# Editing a minibinder against an Rrf2 family regulator

The target is a bacterial Rrf2 family transcriptional regulator.

Target sequence: MFSQTFEYALRAVVFLAERPNSRWTANQIAEAVQVPAGYLAKVMQILAKKEIVKSQRGLNGGFSLARNPDELTVYEVLTIVDPLPRIRQCPLNIESHKVNLCALHRKLDTSMEMVEQSLRDTKISELFAGEPIFPQA

Starting binder sequence: GDDDDDDDEEIEKKEEKMVEAFDLLAKFAKKLRRRIGKNRFEDVIEFVRFLFRAYAFLANGPDDDDDLDEFLEALRELAESQ

In silico complex, binder last:
């Protein structure tokens, strides 16, 4: 379930971005975004290690977003939890293509870069502009 | 020989289909960037699901040609929907 980790991470990030002045436990987030609690706990640990979220222990502890949602991109969340593969040589494995990209491979690489750039341009705050994605707790 | 030429032609056909897949993904991403409103989150999720499947086709290939053709048709519909 490769995209499932990304989906759960994006749900958690959006939930926190919608509530910038609050901290939430992993269980509270999991309930609010409808993710299994054990799975979300693992996702939150990854996000905390990569400094997308921050945690605080104690009575008023929990998780909050560590990044500005107007600056944090979908690409950053995606590549921290599910890195995209890179293609550095022609998939046809033709000898002349091993040193230089063929025209077809160059066209593919161009299209892949356009897709990745679009994700780099998509800010987390753009995902919930207008109306909240998740119900108020 | 001739068998080698046929294999190369099939590989090039597959690569052309993958170029189309990523062109369609780029088109969808453009439309997604232009949308304003409530569905952008779910559209991003769906977009990324297609993107990962396209990368899986690149890395491992489809088990048969029907899988890739079905994927392309679904992606064409996604890229053209509003």
């Amino acid at each position: 379930m490769f995209s499932q980790t990304f989906e759960y991470a994006l749900r958690a990030v959006v939930f926190l971005a919608e509530r910038p002045n609050s901290r939430w436990t992993a269980n509270q987030i999991a309930e609010a975004v409808q993710v299994p609690a054990g799975y979300l706990a693992k996702v939150m640990q990854i996000l905390a290690k990569k400094e997308i979220v921050k945690s605080q222990r104690g009575l008023n502890g929990g998780f909050s977003l560590a990044r500005n949602p107007d600056e944090l991109t979908v690409y950053e969340v995606l590549t921290i939890v599910d890195p995209l593969p890179r293609i550095r040589q022609c998939p046809l494995n033709i000898e002349s293509h091993k040193v230089n990209l063929c025209a077809l491979h160059r066209k593919l690489d161009t299209s892949m870069e356009m897709v990745e750039q679009s994700l780099r341009d998509t800010k987390i705050s753009e995902l919930f502009a207008g109306e909240p994605i998740f119900p108020q707790a | 020989g001739d068998d080698d030429d046929d294999d190369d032609e099939e590989i090039e056909k597959k690569e052309e289909k993958m170029v189309e897949a990523f062109d369609l993904l780029a088109k969808f991403a453009k439309k997604l960037r232009r949308r304003i409103g409530k569905n952008r989150f779910e559209d991003v999720i769906e977009f990324v699901r297609f993107l990962f499947r396209a990368y899986a086709f690149l890395a491992n290939g489809p088990d048969d040609d029907d899988d890739l053709d079905e994927f392309l048709e679904a992606l064409r519909e996604l890229a053209e929907s509003q």

All structures and binding outcomes here are computed predictions, and none has been measured.

## R33H, I45T and Y55S

The mutant carrying R33H, I45T and Y55S comes out behind the starting design, our first incumbent, in the prediction. On binder helix 2, S55 keeps target P85 but loses the tyrosine's packing with L84 and M112 and its hydrogen bond to E116. T45 gives up target L10, while H33, on helix 1, still meets D121. Lost packing is a plausible cause.

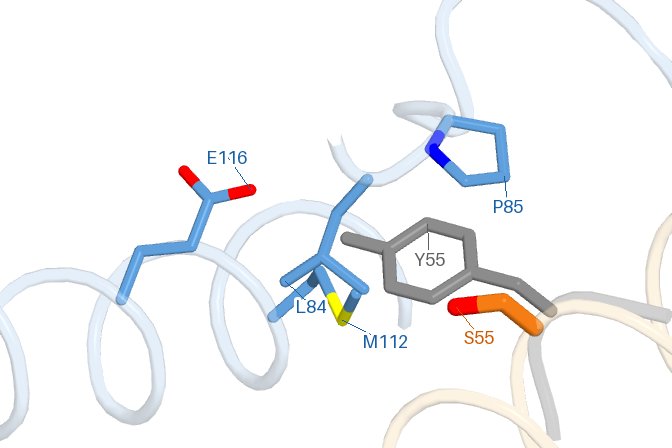
Y55S beside target L84, P85, M112 and E116, with the old side chain gray, the new one orange and target residues blue. These views use one predicted model apiece and draw its polar contacts as dashes; the text follows the consensus of the predictions, so the two can differ.

## E16W and K38R

With E16W and K38R, the prediction is about level with the incumbent. Binder position 16 trades target L104 for K107. Position 38 exchanges a salt bridge with target E131 for packing and a backbone hydrogen bond at I133. These trades may roughly cancel, and neither edit is kept.

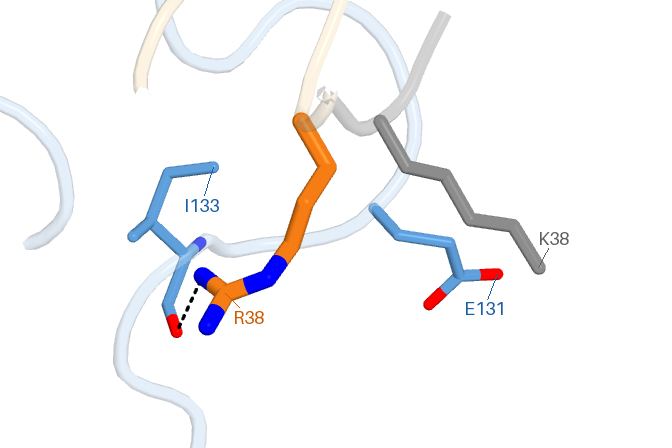
K38R with target E131 and I133.

## E15F, L25H and F41M

Together, E15F, L25H and F41M fall behind in the prediction. On helix 1, F15 extends its reach to target L101, H105 and L108, but H25 puts a polar ring against nonpolar V115. On helix 2, M41 keeps most of the phenylalanine's neighbors, losing target R11. Added contacts evidently do not guarantee a gain.

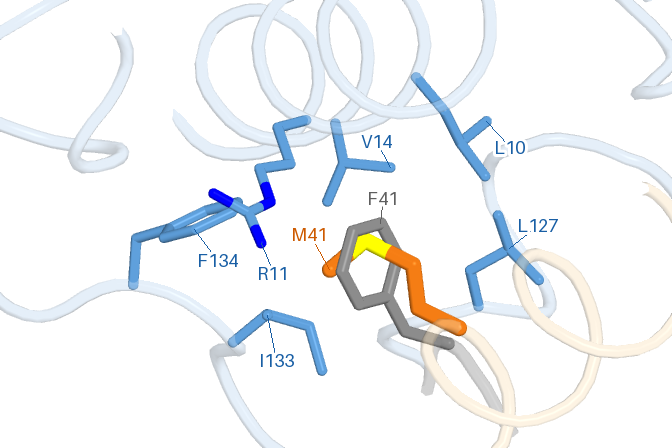
F41M among target L10, R11, V14, L127, I133 and F134.

## R33A, K38E and R49K

This mutant, with R33A, K38E and R49K, also trails in the prediction. The binder repositions, and A33 leaves target D121 for M114, V115 and S118. K49 preserves the salt bridge to target E7, but the charge reversal at 38 removes the one to E131. Either that loss or the movement could contribute.

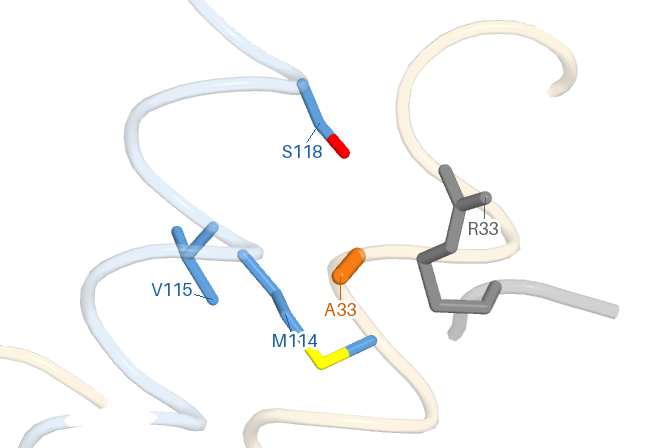
R33A near target M114, V115 and S118, with the old binder overlaid on the new pose.

## I45R and F52I

The pair I45R and F52I ties with the incumbent, which stays. R45 gains a salt bridge to target E7 but sits near the like charge of R11. I52 keeps target F2 and S3 while releasing L78, D82 and L84, suggesting that the ring's broad contact may be dispensable.

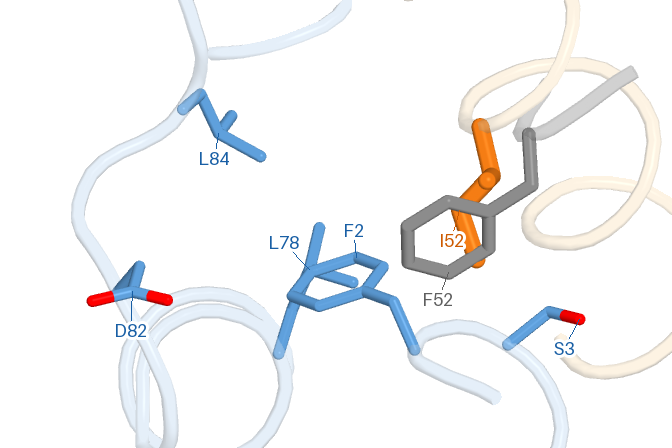
F52I with target F2, S3, L78, D82 and L84.

## F52Q

F52Q comes out ahead in the prediction and becomes the incumbent. On helix 2, the phenylalanine lay against target F2, S3, L78, D82 and L84; glutamine instead hydrogen-bonds to D82. The binder resettles, bringing its V48 to target L78 and its A59 to P85. The gain belongs to this lone edit, probably because an amide suits the acidic neighbor and permits a different fit.

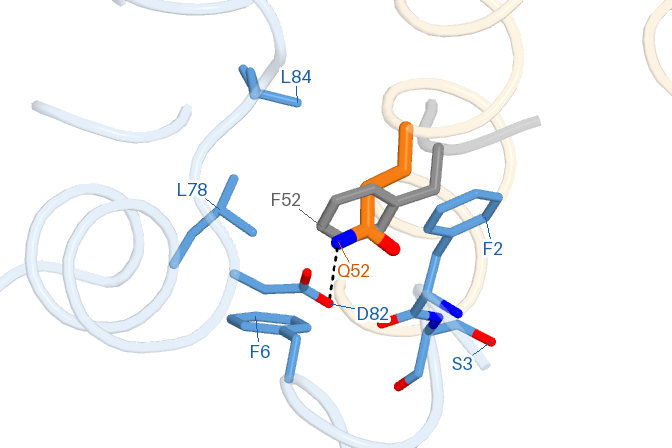
F52Q with target F2, S3, F6, L78, D82 and L84.

## F22L and L25V

Combining F22L and L25V leaves the mutant far behind in the prediction. Binder F22 rested on target L108 and M112, whereas L22 meets K107 and L108 as the binder moves. V25 contacts target V115, which leucine only grazed. Shrinking these neighboring helix 1 side chains may spoil the fit between the helices.

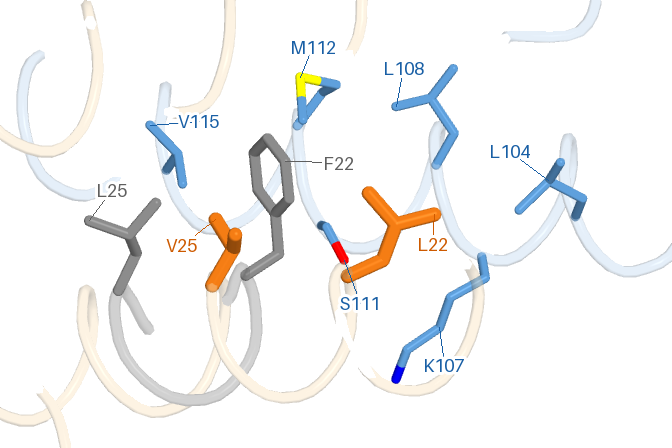
F22L and L25V with target L104, K107, L108, S111, M112 and V115.

## A26P, R35K and Q52F

With A26P, R35K and Q52F, the prediction lands far behind the incumbent. F52 recovers its old contacts, but the hydrogen bond to target D82 disappears, as do the new contacts of binder V48 and A59. P26 presses against target S111, M114 and V115, while loop position 35 remains unengaged. The reversion undoes an earlier gain, and proline, lacking a backbone NH, may also strain helix 1.

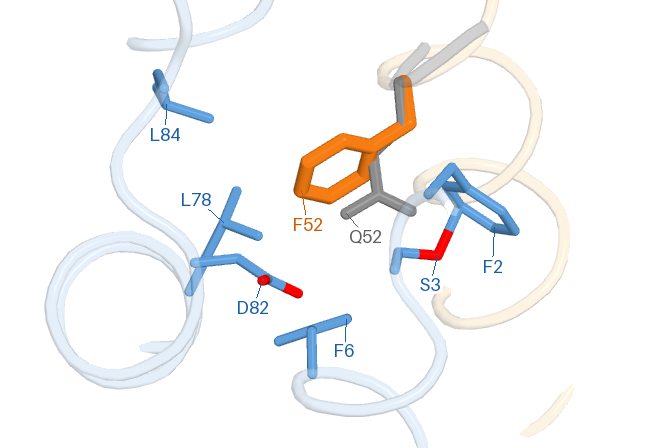
Q52F with target F2, S3, F6, L78, D82 and L84.

## F22W and Y55L

F22W with Y55L finishes behind in the prediction. W22 keeps target L108 and M112 and adds S111, in an altered binding position. L55, like serine earlier, retains only target P85, losing L84, M112 and the hydrogen bond to E116. Leucine seems unable to span this site, though the bulkier tryptophan may share the blame.

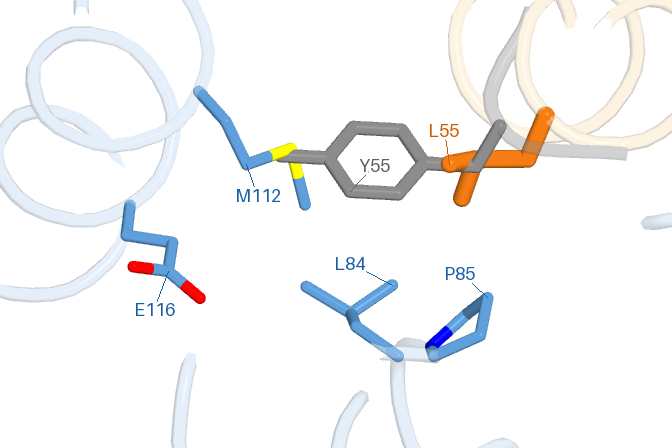
Y55L with target L84, P85, M112 and E116.

## L25K

On its own, L25K puts the mutant far behind in the prediction. Leucine only brushed target V115; lysine lies along K107 and L108, hydrogen-bonding to S111 and the K107 backbone. Those bonds apparently cannot repay the cost of a charge in a largely nonpolar setting. Leucine may also support the binder's own fold.

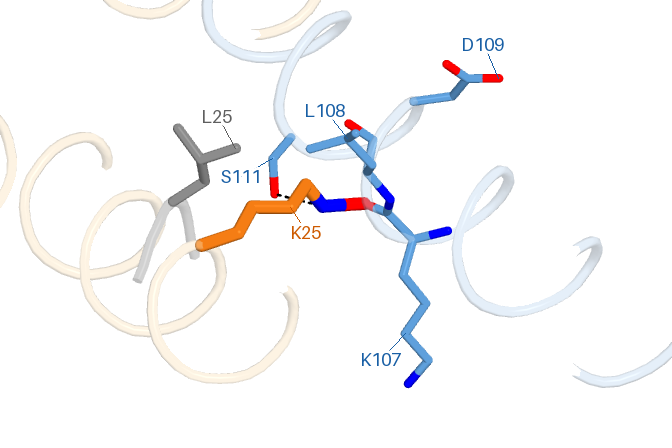
L25K near target K107, L108, D109 and S111, with the old binder overlaid on the new pose.

## R49H and Y55F

The prediction places R49H with Y55F behind the incumbent. H49 loses the salt bridge to target E7 and makes only glancing contact. F55 preserves the packing with target L84, P85 and M112 but has no hydroxyl to offer E116. Both edits remove a polar link to a glutamate, so their costs cannot be separated.

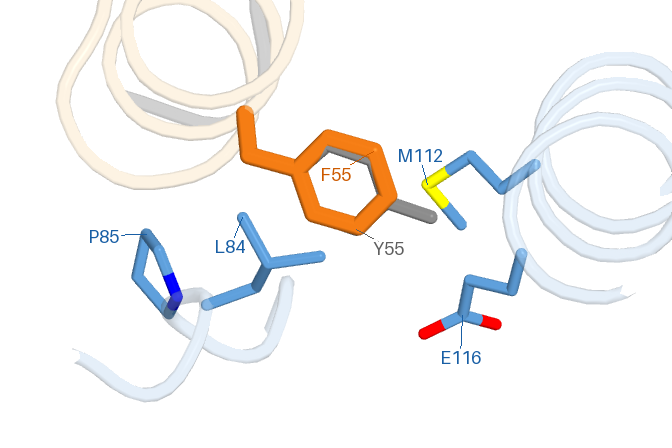
Y55F with target L84, P85, M112 and E116.

## E15M, R33D and L51R

E15M, R33D and L51R together pull ahead in the prediction, and all are carried forward. Binder E15 only skimmed target L101, whereas M15 nestles against L104, H105 and L108. R51 keeps the leucine's contact with target V115, adds L78, L84 and L119, and forms a salt bridge with E116. Arginine's long stem and charged tip plausibly suit this mixed surface. D33 lets go of target D121. No edit can be credited individually.

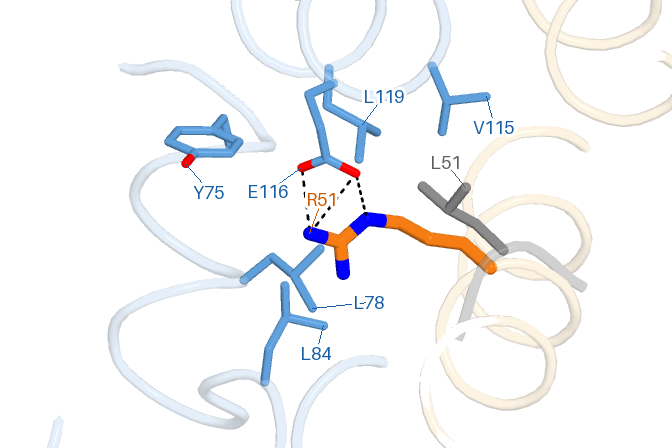
L51R among target Y75, L78, L84, V115, E116 and L119.

## D8E, E12I and V19I

Adding D8E, E12I and V19I leaves the prediction about even, so the incumbent stands. E8 keeps the salt bridge to target K98, and I19 meets the same L104, K107 and L108 as valine. I12 trades a hydrogen bond to target N100 for contact with L104. The interface changes little overall.

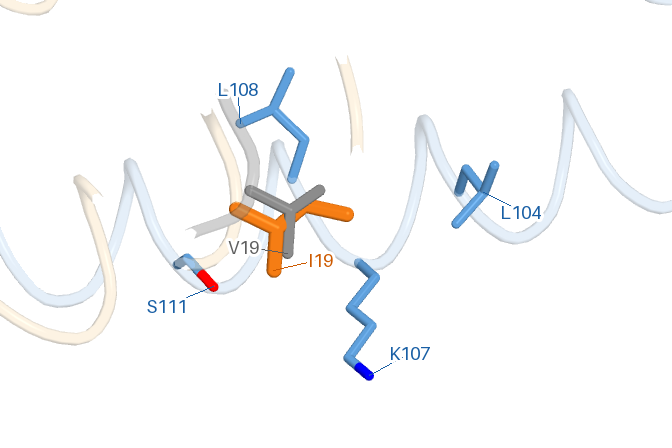
V19I with target L104, K107, L108 and S111.

## F41L

F41L alone runs level with the incumbent and is not kept. Leucine holds target L10, I133 and F134 but releases R11, V14 and L127. Meanwhile binder E42 gains a salt bridge to target R11, and binder R40 a hydrogen bond to the E126 backbone. These may compensate, and the ring appears replaceable here.

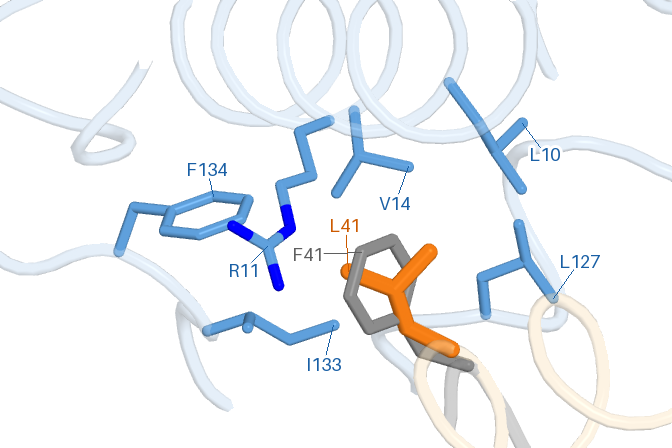
F41L among target L10, R11, V14, L127, I133 and F134.

## D8E and E12I

D8E and E12I, now without the edit at 19, again draw even in the prediction and are set aside. E8 still pairs with target K98, while I12 only skims L101 and L104. The hydrogen bond from binder E12 to target N100 therefore looks dispensable.

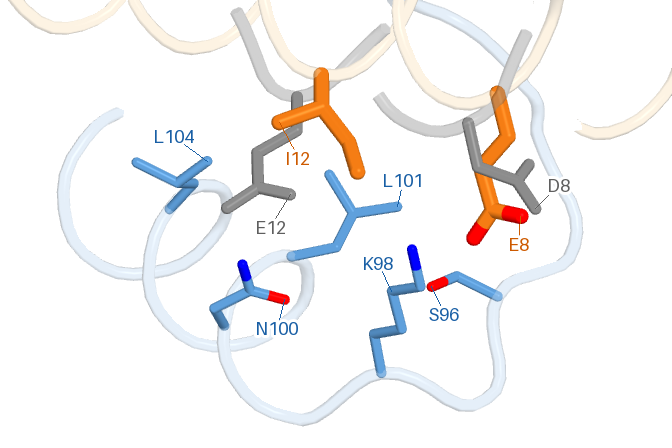
E12I and D8E with target S96, K98, N100, L101 and L104.

## E12D and L25N

For E12D with L25N, the prediction falls far behind. No reliable binding arrangement emerges, so there are no new contacts to interpret. Position 12 tolerated isoleucine, whereas 25 rejected lysine, which casts suspicion on the polar asparagine without isolating it.

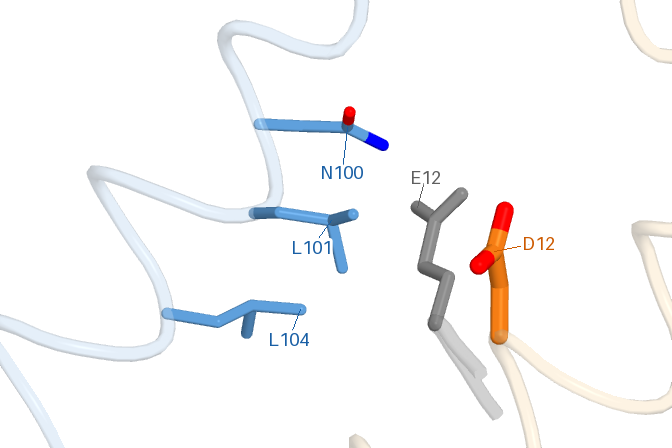
E12D near target N100, L101 and L104, with the mutant overlaid on the earlier design's pose.

## E12N, A29G and I45E

The mutant bearing E12N, A29G and I45E ends up far behind in the prediction. The binder shifts, N12 disengages from target N100 and L101, and G29 only brushes V115. E45 forms a salt bridge with target R11 in place of the isoleucine's contact with E7. Glycine may loosen helix 1, and the new acid may sit poorly near target E7.

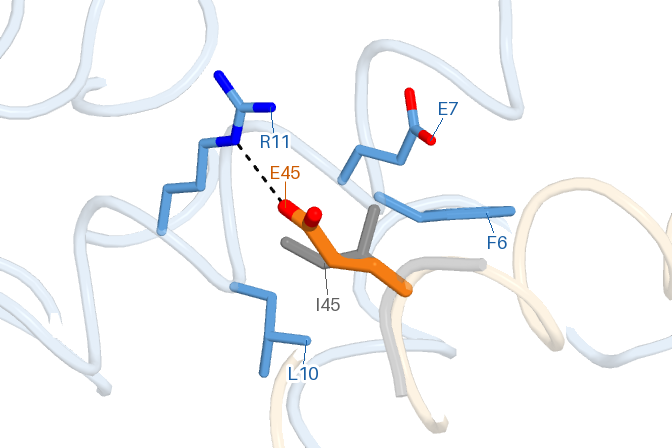
I45E with target F6, E7, L10 and R11.

## E42D and F47L

E42D with F47L comes out ahead in the prediction, and both enter the incumbent. Position 42 has no lasting target contact before or after, and L47 meets target V115 and L119 just as phenylalanine did. These contacts do not explain the gain. Binder L25 and A29 now rest against target V115, and A26 against S111, so the smaller side chain may let helix 1 settle closer.

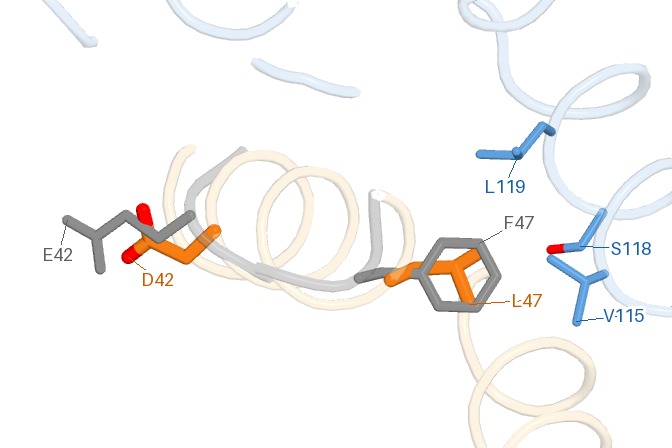
F47L and E42D with target V115, S118 and L119.

## F22Y and F41L

Pairing F22Y with F41L drops the mutant far behind in the prediction. Y22 keeps target L108 and M112 and adds S111, but binder L25 and A29 lose V115. L41 gives up target R11 and V14. Since F41L was neutral in the previous incumbent, the added hydroxyl at 22 is the likelier cause, though that remains an inference.

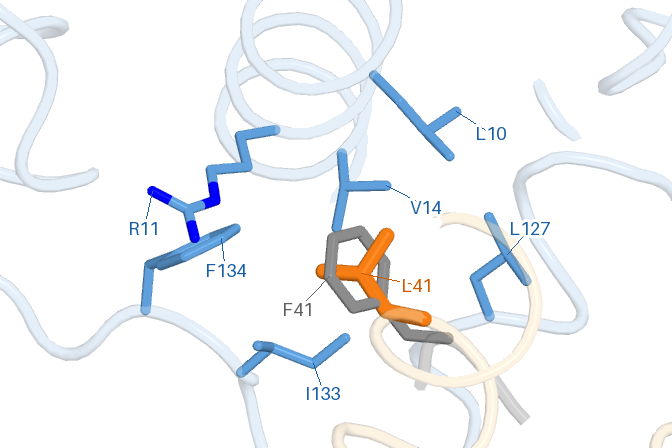
F41L among target L10, R11, V14, L127, I133 and F134.

## What this target wants from a binder

The best design overall carries E15M, R33D, E42D, F47L, L51R and F52Q. It comes out far ahead of the start in the prediction, with a confidently modelled interface.

Final binder sequence: GDDDDDDDEEIEKKMEKMVEAFDLLAKFAKKLDRRIGKNRFDDVIELVRFRQRAYAFLANGPDDDDDLDEFLEALRELAESQ

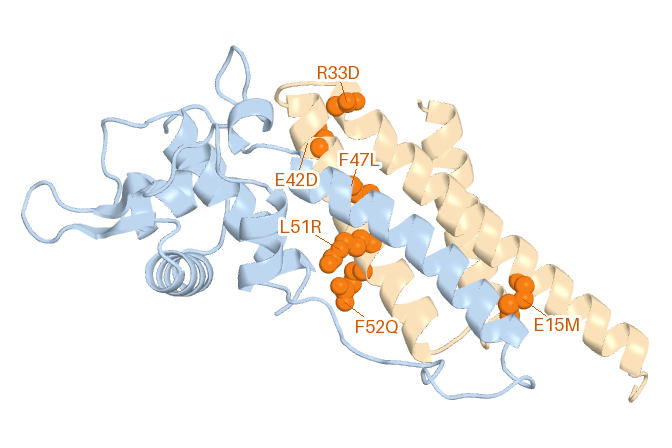
The whole final complex, with the target pale blue, the binder pale orange and side chains that differ from the start as orange spheres.

On binder helix 1, the predictions favor nonpolar side chains along target L104, L108, M112 and V115: methionine at 15, phenylalanine at 22, leucine at 25 and alanines at 26 and 29. Every mutant altering 22 or 25 falls behind, although only L25K is tested alone.

On helix 2, they favor a sizable hydrophobic residue at 41, facing target L10, I133 and F134, and nonpolar V44, L47 and V48 against the surface formed by F6, V74, L78, V115 and L119. Around this packing, polar groups meet the target's acids: binder R40 pairs with E126, R49 with E7, and R51 and Y55 with E116. Glutamine at 52 is the only gain traced to a single edit, although its hydrogen bond to target D82 is not evident in the final model.

The predictions argue against charged or polar residues at 25 and, less directly, against replacing F22 or Y55, removing the positive charge at 49, or putting proline or glycine into the contact face of helix 1.